Target, a bacterial response regulatory domain-containing protein (possibly one domain of it): MRVLIVEDEPLIRLGLATAVEEAGYEVVEAGNATEAIRRLEADPQIRLLLTDVDMPGGMDGIALAHHVRDRWPPVRLIVISGKIGVRPGQLPSGARFVSKPYQEPALLAMVAAMAAPDAEAP

Starting binder, a nanobody (VHH), numbered sequentially along the chain: QVQLQESGGGLVQPGGSLRLSCAASGSISSIDVMGWYRQVPGKERELVATITRAGVPAFADSARGRFTISRGNAKNTVYLQMNNLKPEDTAVYYCWSFWIDGGPNLTWGQGTQVTVSS

Predicted complex (target, then binder):
């Protein structure tokens, strides 16, 4: 199970990658949407995208999430934002949303839930 | 809530060694990763080394084999041992720390100058 983490700040990206790796996942990193797409094109083992909405450049994390939903339907999506005004309706179908600030156990629990095979809802 | 204080920089000849220290204070029990980056004026900052809460180190290619990173026994201090220093290692070295809870959070110290020159 491989997780793609998309975050423009290098030290935050490294720290998130380290935490997810210690939880037992293989991690691939990207600093922007273009690099994220290249990683997805090269690696069919990526099954979860974790992206920060608040990225500079031409494609933000919401746009990236929609692009990935359209092009790689099996890839599960977690979208992170600290911006006021990001609403669940802006996200592609099936994506999960995490607002900053958040707690490590809650983030890792969501990663675990999204990484699991489809389980029956209680 | 976490403050970092670097020390140990200085002037050294090529082939020499330096040991950098980073003392963390404040809410240090929450820290997930500590490490070092460096910056040459006019260039982008470069990761040097990291160490996890569990003590697992990692290194950039430029540092692998020459540098080691460790934690002190009695204090939340991280050390960067730099051996076989080269002129291209000249930079300001910054300690940094990362934690997720209530964040993500990133902080770094004021920096310490390392100069490798004959």
């Amino acid at each position: 199970m491989r997780v793609l983490i998309v975050e423009d700040e290098p030290l935050i990206r490294l720290g998130l990658a380290t935490a997810v790796e210690e939880a037992g996942y293989e991690v691939v990193e990207a600093g922007n949407a273009t690099e994220a797409i290249r990683r997805l094109e090269a690696d069919p083992q990526i099954r979860l995208l974790l992206t920060d909405v608040d990225m500079p450049g031409g494609m933000d994390g919401i746009a990236l999430a929609h692009h990935v939903r359209d092009r790689w339907p099996p890839v599960r999506l977690i979208v992170i934002s600290g911006k006021i005004g990001v609403r669940p309706g802006q996200l592609p179908s099936g994506a999960r949303f995490v607002s900053k600030p958040y707690q490590e156990p809650a983030l890792l629990a969501m990663v675990a839930a999204m990484a699991a095979p489809d389980a029956e809802a209680p | 809530q976490v403050q970092l204080q670097e020390s140990g920089g200085g002037l050294v000849q090529p082939g020499g060694s330096l040991r950098l220290s980073c003392a963390a204070s404040g809410s240090i029990s929450s820290i997930d990763v500590m490490g070092w980056y460096r910056q040459v004026p006019g260039k982008e900052r470069e990761l040097v080394a990291t160490i996890t809460r569990a003590g697992v180190p990692a290194f950039a290619d430029s540092a692998r084999g020459r540098f080691t990173i460790s934690r002190g026994n009695a204090k939340n201090t991280v050390y960067l041992q730099m051996n076989n220093l080269k002129p291209e290692d000249t930079a300001v070295y910054y300690c940094w720390s990362f934690w997720i809870d209530g964040g993500p959070n990133l902080t770094w110290g004021q920096g310490t100058q390392v100069t490798v020159s004959s």

The site on the target had a helical part, with a hydrophobic patch (Leu11, Ile12, Leu14, Gly15, Leu16) leading to Thr18, Ala19 and Glu22. Beside it, a loop from Lys100 to Gln103 ran into a helix carrying Glu104 and Leu107. The nanobody covered the patch with CDR3 and its framework residues Tyr37 and Trp108, while CDR1 and CDR2 reached Thr18 and Glu22.

All structures and effects here were computed, not measured, by comparing predicted interfaces. Each variant was built from the best design so far, the incumbent, and judged against it.

D101G/P104V changed two CDR3 residues. The binder's Asp101 had hydrogen-bonded to the backbone of target Glu104, close to that residue's negative charge, and its Pro104 had rested on target Ile12, Lys100 and Tyr102. The result was a large predicted loss, and the variant could not be placed reliably. Adding a glycine while removing a proline may have loosened the loop, though neither replacement was tested alone.

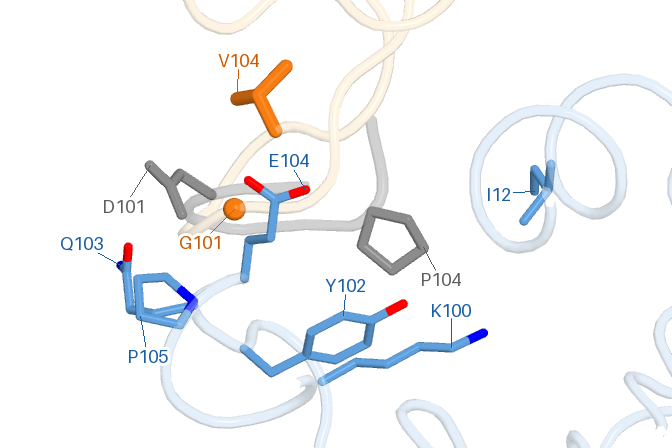
D101G/P104V near target Ile12, Lys100, Tyr102 and Glu104, with old side chains gray, new ones orange and target residues blue. Only one of the repeated predictions is pictured each time, with dashes for its possible hydrogen bonds; a bond that most other predictions lack is treated as absent in the text.

F98T/L106F altered the CDR3 residues over the hydrophobic patch, where Phe98 had covered target Ile12, Gly15 and Leu16, and Leu106 had met Leu11 and Ile12. Predicted affinity decreased sharply, with no dependable binding mode. Threonine may have left the patch exposed, or the rigid new ring at 106 may have crowded it.

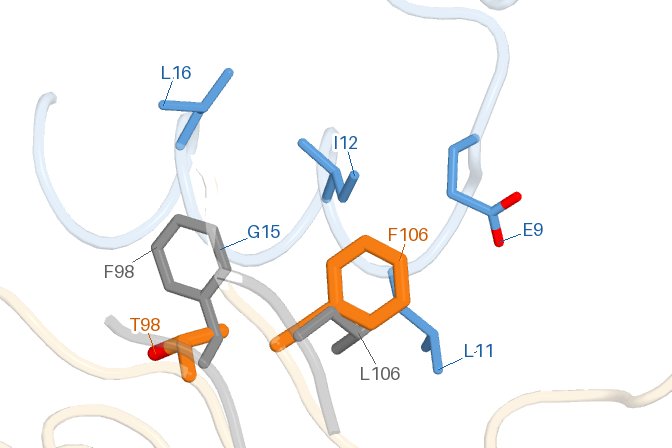
F98T/L106F laid onto the earlier pose, by target Leu11, Ile12, Gly15 and Leu16.

D32G/A54L replaced a CDR1 aspartate near the like-charged target Glu104 and a CDR2 alanine that only grazed target Glu22. The pair was predicted to strengthen binding greatly and became the incumbent. Gly32 made no lasting contact, whereas Leu54 lay against Glu22. The binder's Arg53 gained a backbone hydrogen bond with Glu22, and its Thr52 lost a hydrogen bond to that residue. Relief of repulsion and extra packing were both plausible causes, and their shares could not be separated.

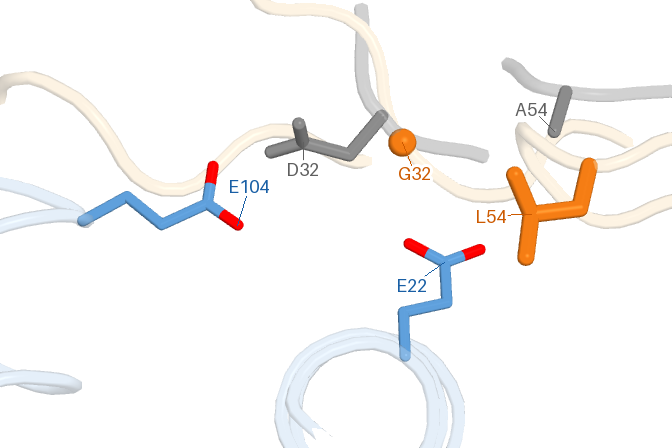
D32G/A54L with target Glu22 and Glu104.

N105D changed a CDR3 asparagine that had just brushed target Ile12. This was predicted to diminish binding severely, and the complex became uncertain. So faint a contact did not explain the result, though added negative charge may have suited this acidic target poorly or disturbed the loop.

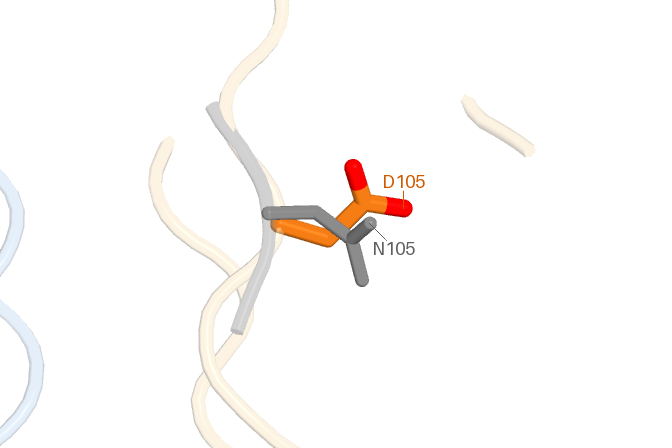
N105D laid onto the earlier pose, with no target residue close enough to draw.

T52E put a glutamate in CDR2, where threonine had leaned on target Thr18. Predicted affinity decreased. Glu52 still reached Thr18 but sat near target Glu21 and Glu22, and the binder's Leu54 lost its contact with Glu22. Repulsion among the carboxylates was the likely cost.

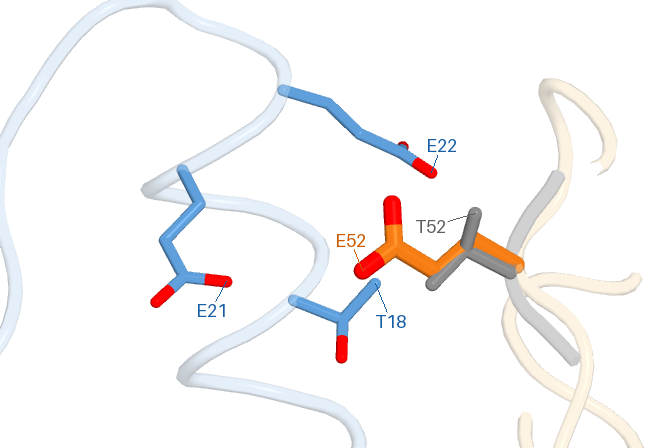
T52E among target Thr18, Glu21 and Glu22.

T52R/W96M exchanged the same threonine, next to target Thr18, along with the CDR3 tryptophan that had covered target Leu11 and Leu14. A large predicted loss followed, without a trustworthy arrangement of the chains. Arginine complemented the nearby acids in principle, but it may have been too long, or methionine may have been a poor substitute for the broad indole ring.

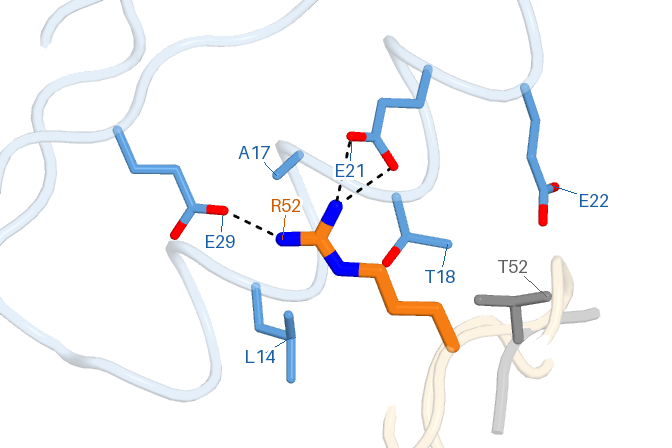
T52R near target Thr18, Glu21 and Glu22.

I100T/D101Y changed neighbours in CDR3. Ile100 had nestled among target Leu16, Tyr102 and Glu104, while Asp101 had touched target Gln103 and hydrogen-bonded to the Glu104 backbone. The variant was predicted to weaken binding greatly, and its position was unresolved. Threonine offered less nonpolar surface and tyrosine was far bulkier than aspartate, so either could have been responsible.

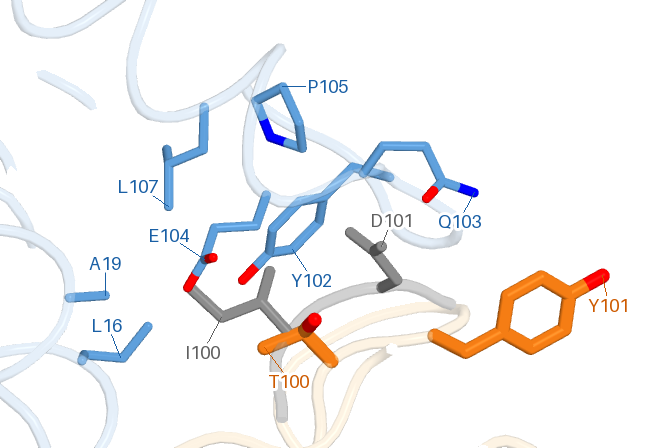
I100T/D101Y beside target Leu16, Tyr102, Gln103 and Glu104.

T52H/W96V again replaced the binder residues lying against target Thr18 (Thr52) and against Leu11 and Leu14 (Trp96). Predicted affinity fell steeply, and no convincing complex emerged. Both variants lacking Trp96 had fared badly, which suggested that the leucines needed a large ring over them, but both also carried a bigger residue at 52.

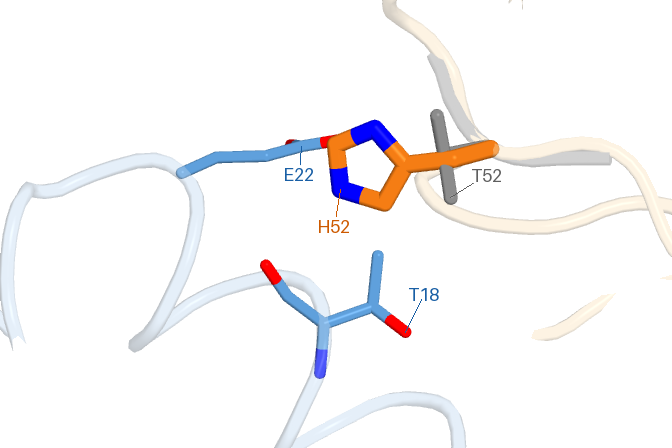
T52H laid onto the earlier pose, with target Thr18 and Glu22.

R53I removed a CDR2 arginine that had formed salt bridges with target Glu22 and Glu104, plus a backbone hydrogen bond with Glu22. It gave a predicted loss. Ile53 scarcely reached Glu22, and the binder's Asp101 lost its contacts with target Gln103 and Glu104. New contacts from the binder's Thr52 to Glu22 and Ile100 to Gln103 apparently did not make up for the missing positive charge.

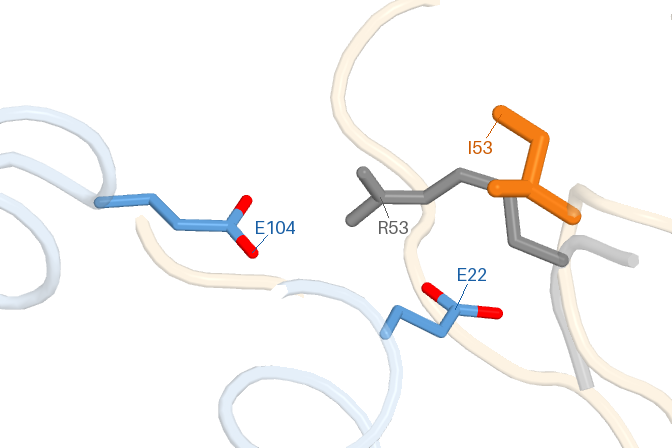
R53I with target Glu22 and Glu104.

L106M replaced the CDR3 leucine that had touched target Leu11 and Ile12. It was predicted to boost binding and was carried forward. Met106 kept both contacts and extended to target Glu9. The binder's Thr52 and Leu54 gained hydrogen bonds with target Glu22, while its Ile100 left Leu16 and its Asp101 lost its packing against Gln103 and its bond to the Glu104 backbone. A flexible, unbranched side chain probably fitted the edge of the patch better, although the wider shifts may also have mattered.

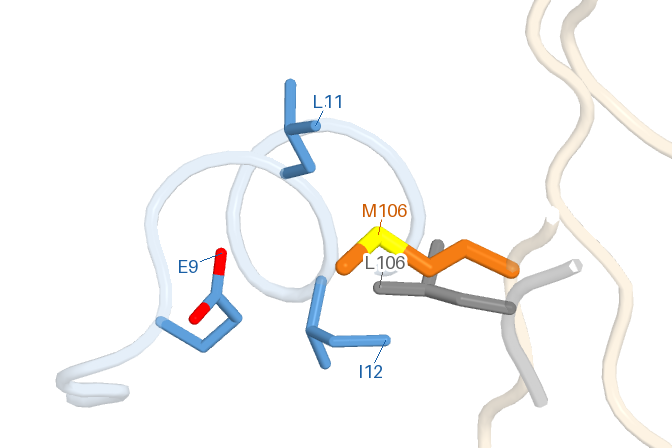
L106M against target Glu9, Leu11 and Ile12.

D101N/G102S altered the CDR3 stretch along the target loop. Asp101 had by now been hydrogen-bonding to target Gln103, and Gly102 had paired backbone to backbone with target Tyr102. The outcome was a large predicted loss. Both interactions survived, and Ser102 even added hydrogen bonds with Gln103, so the contacts did not account for it. The loop may have needed a backbone shape that glycine adopts most easily.

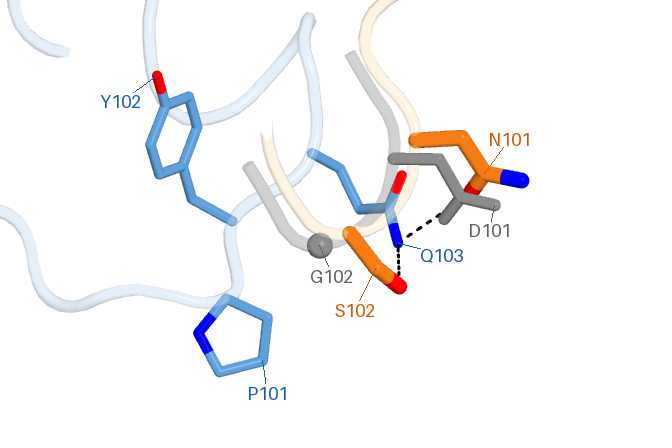
D101N/G102S along target Pro101, Tyr102 and Gln103.

V33I/G102K enlarged the CDR1 valine on target Thr18 and the glycine bonded to the backbone of target Tyr102. Binding was predicted to weaken markedly. Ile33 still met Thr18, and Lys102 kept the backbone bond and also touched target Pro101. Again the contacts gave no explanation. Strain from losing Gly102 would fit both variants at that position, but each included a second replacement.

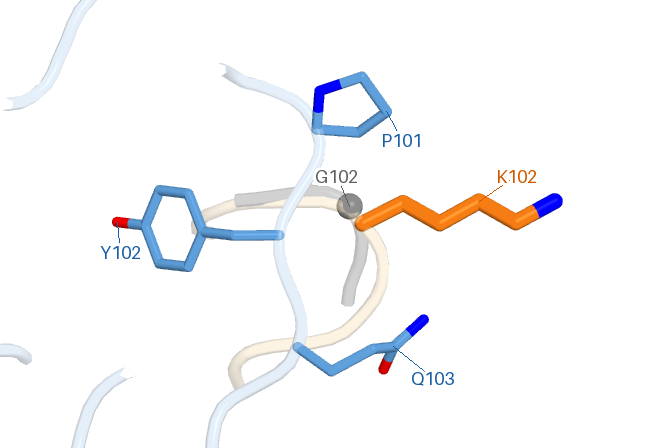
G102K beside target Pro101, Tyr102 and Gln103.

L54Y/F98L replaced the binder's Leu54, which had both touched and hydrogen-bonded with target Glu22, and its Phe98, which had spanned target Ile12, Gly15 and Leu16. Predicted affinity decreased greatly, leaving the docking in doubt. Leucine was hydrophobic but lacked a flat face to lay over the helix at Gly15, and the bulk of Tyr54 may have contributed too.

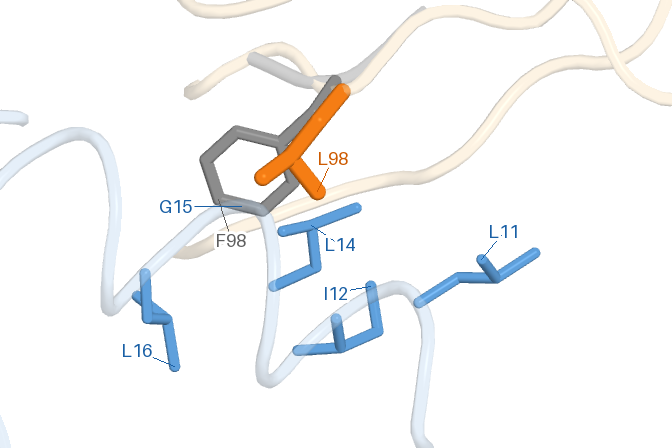
F98L laid onto the earlier pose, over target Ile12, Gly15 and Leu16.

T52S/F98A trimmed two binder side chains. Thr52 had contacted target Thr18 and Glu22, with a hydrogen bond to the latter, and Phe98 had covered Ile12, Gly15 and Leu16. This brought a large predicted loss and no reliable placement. Alanine probably left a gap over the patch, in keeping with the other variants lacking Phe98, although none isolated it.

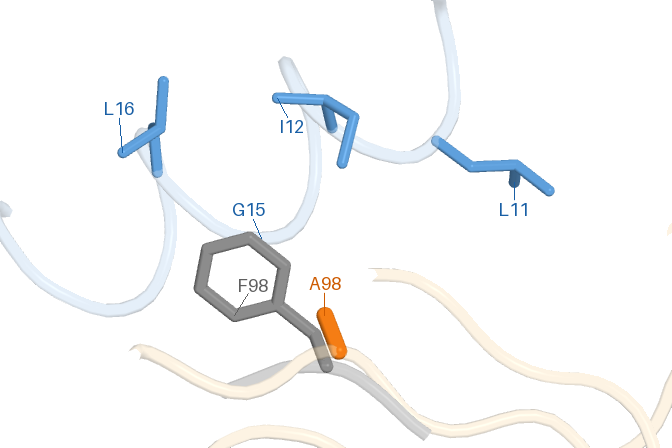
F98A laid onto the earlier pose, facing target Ile12, Gly15 and Leu16.

A58N/P104I combined a CDR2 position with no persistent target contact and the CDR3 proline, then touching target Ile12, Leu16 and Tyr102. The pair yielded a predicted gain and became the incumbent. Asn58 also stayed clear of the target. Ile104 held Ile12 and Leu16 but not Tyr102, and the binder's Phe98 lost its contact with Ile12. Isoleucine may have filled this hydrophobic spot more snugly, though an indirect effect of Asn58 was possible. Proline was evidently dispensable here, hinting that the earlier D101G/P104V loss came from Gly101 or from valine's smaller size.

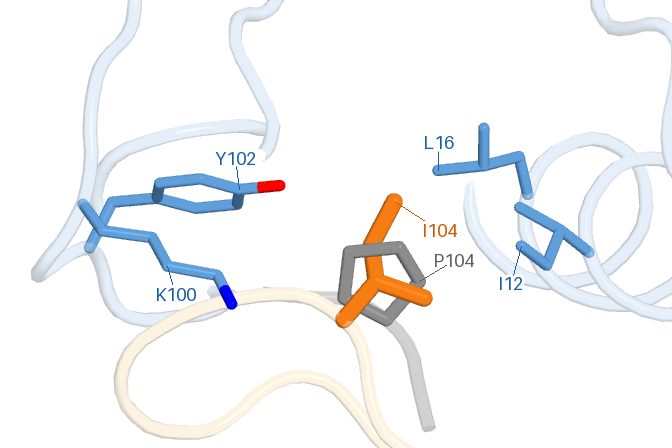
P104I near target Ile12, Leu16 and Tyr102.

V33S replaced the CDR1 valine resting on target Thr18. On its own it was predicted to diminish binding greatly, and the chains had no well-defined arrangement. Serine probably gave up a small nonpolar contact that helped seat the binder on the helix.

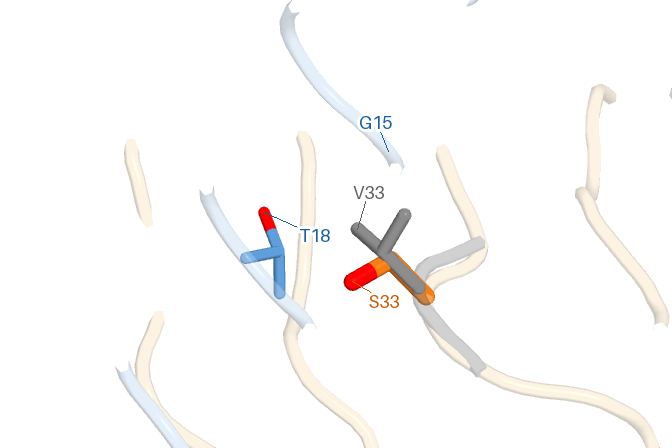
V33S laid onto the earlier pose, with target Gly15 and Thr18.

I100V removed a single carbon from the CDR3 residue lodged against target Tyr102, Gln103 and Glu104. Predicted affinity dropped sharply, and the variant could not be positioned with confidence. The fit seemed to depend on isoleucine's full length, which agreed with the loss in the variant carrying the similarly short threonine.

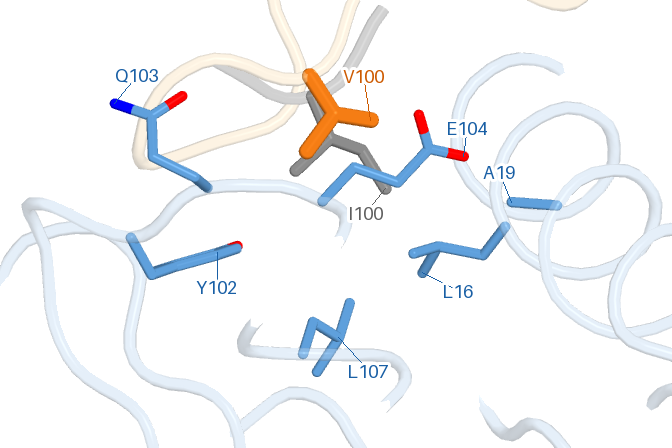
I100V laid onto the earlier pose, near target Tyr102, Gln103 and Glu104.

R53Y replaced the binder's arginine, which had held a salt bridge with target Glu104 and a backbone hydrogen bond with Glu22. It was predicted to weaken binding. Tyr53 made only glancing contact with Glu22. As with isoleucine, a neutral side chain seemed unable to stand in for a positive charge between two acids.

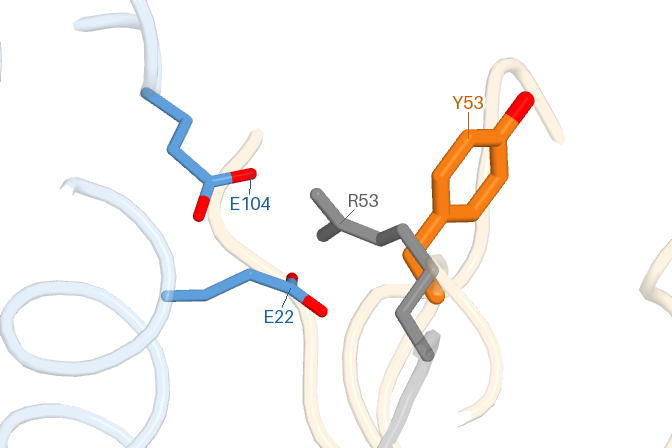
R53Y with target Glu22 and Glu104.

The best design overall carried D32G/A54L/A58N/P104I/L106M. It had a confidently modelled interface and showed a large predicted gain over the start.

Final sequence: QVQLQESGGGLVQPGGSLRLSCAASGSISSIGVMGWYRQVPGKERELVATITRLGVPNFADSARGRFTISRGNAKNTVYLQMNNLKPEDTAVYYCWSFWIDGGINMTWGQGTQVTVSS

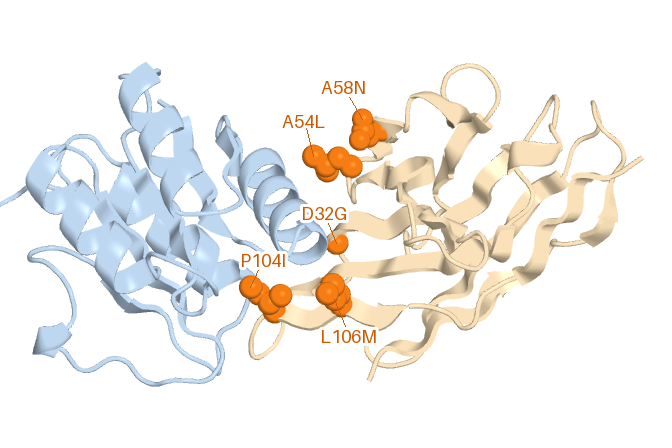
The whole final complex, with the target pale blue, the binder pale orange and the side chains that differ from the start as orange spheres.

The predictions favored close hydrophobic cover of the target's Leu11 to Leu16 patch. The binder supplied it with aromatic rings at Trp96 and Phe98, supported by Tyr37 and Trp108, and with aliphatic side chains at Ile104 and Met106. Along the target's loop, they favored a full-length isoleucine at binder position 100, followed by Asp101 bonding to Gln103 and two glycines pairing with the Tyr102 backbone. Over target Thr18 they favored the compact, branched Val33 and Thr52. The acidic rim at Glu22 and Glu104 was best met by a positive Arg53, with Leu54 alongside and no acid at 32.

The predictions disfavored new negative charge at binder positions 52 and 105, neutral residues at 53, and smaller side chains at 33 and 100. They also went against every variant that replaced Trp96, Phe98, Asp101 or Gly102, although that evidence came only from paired replacements.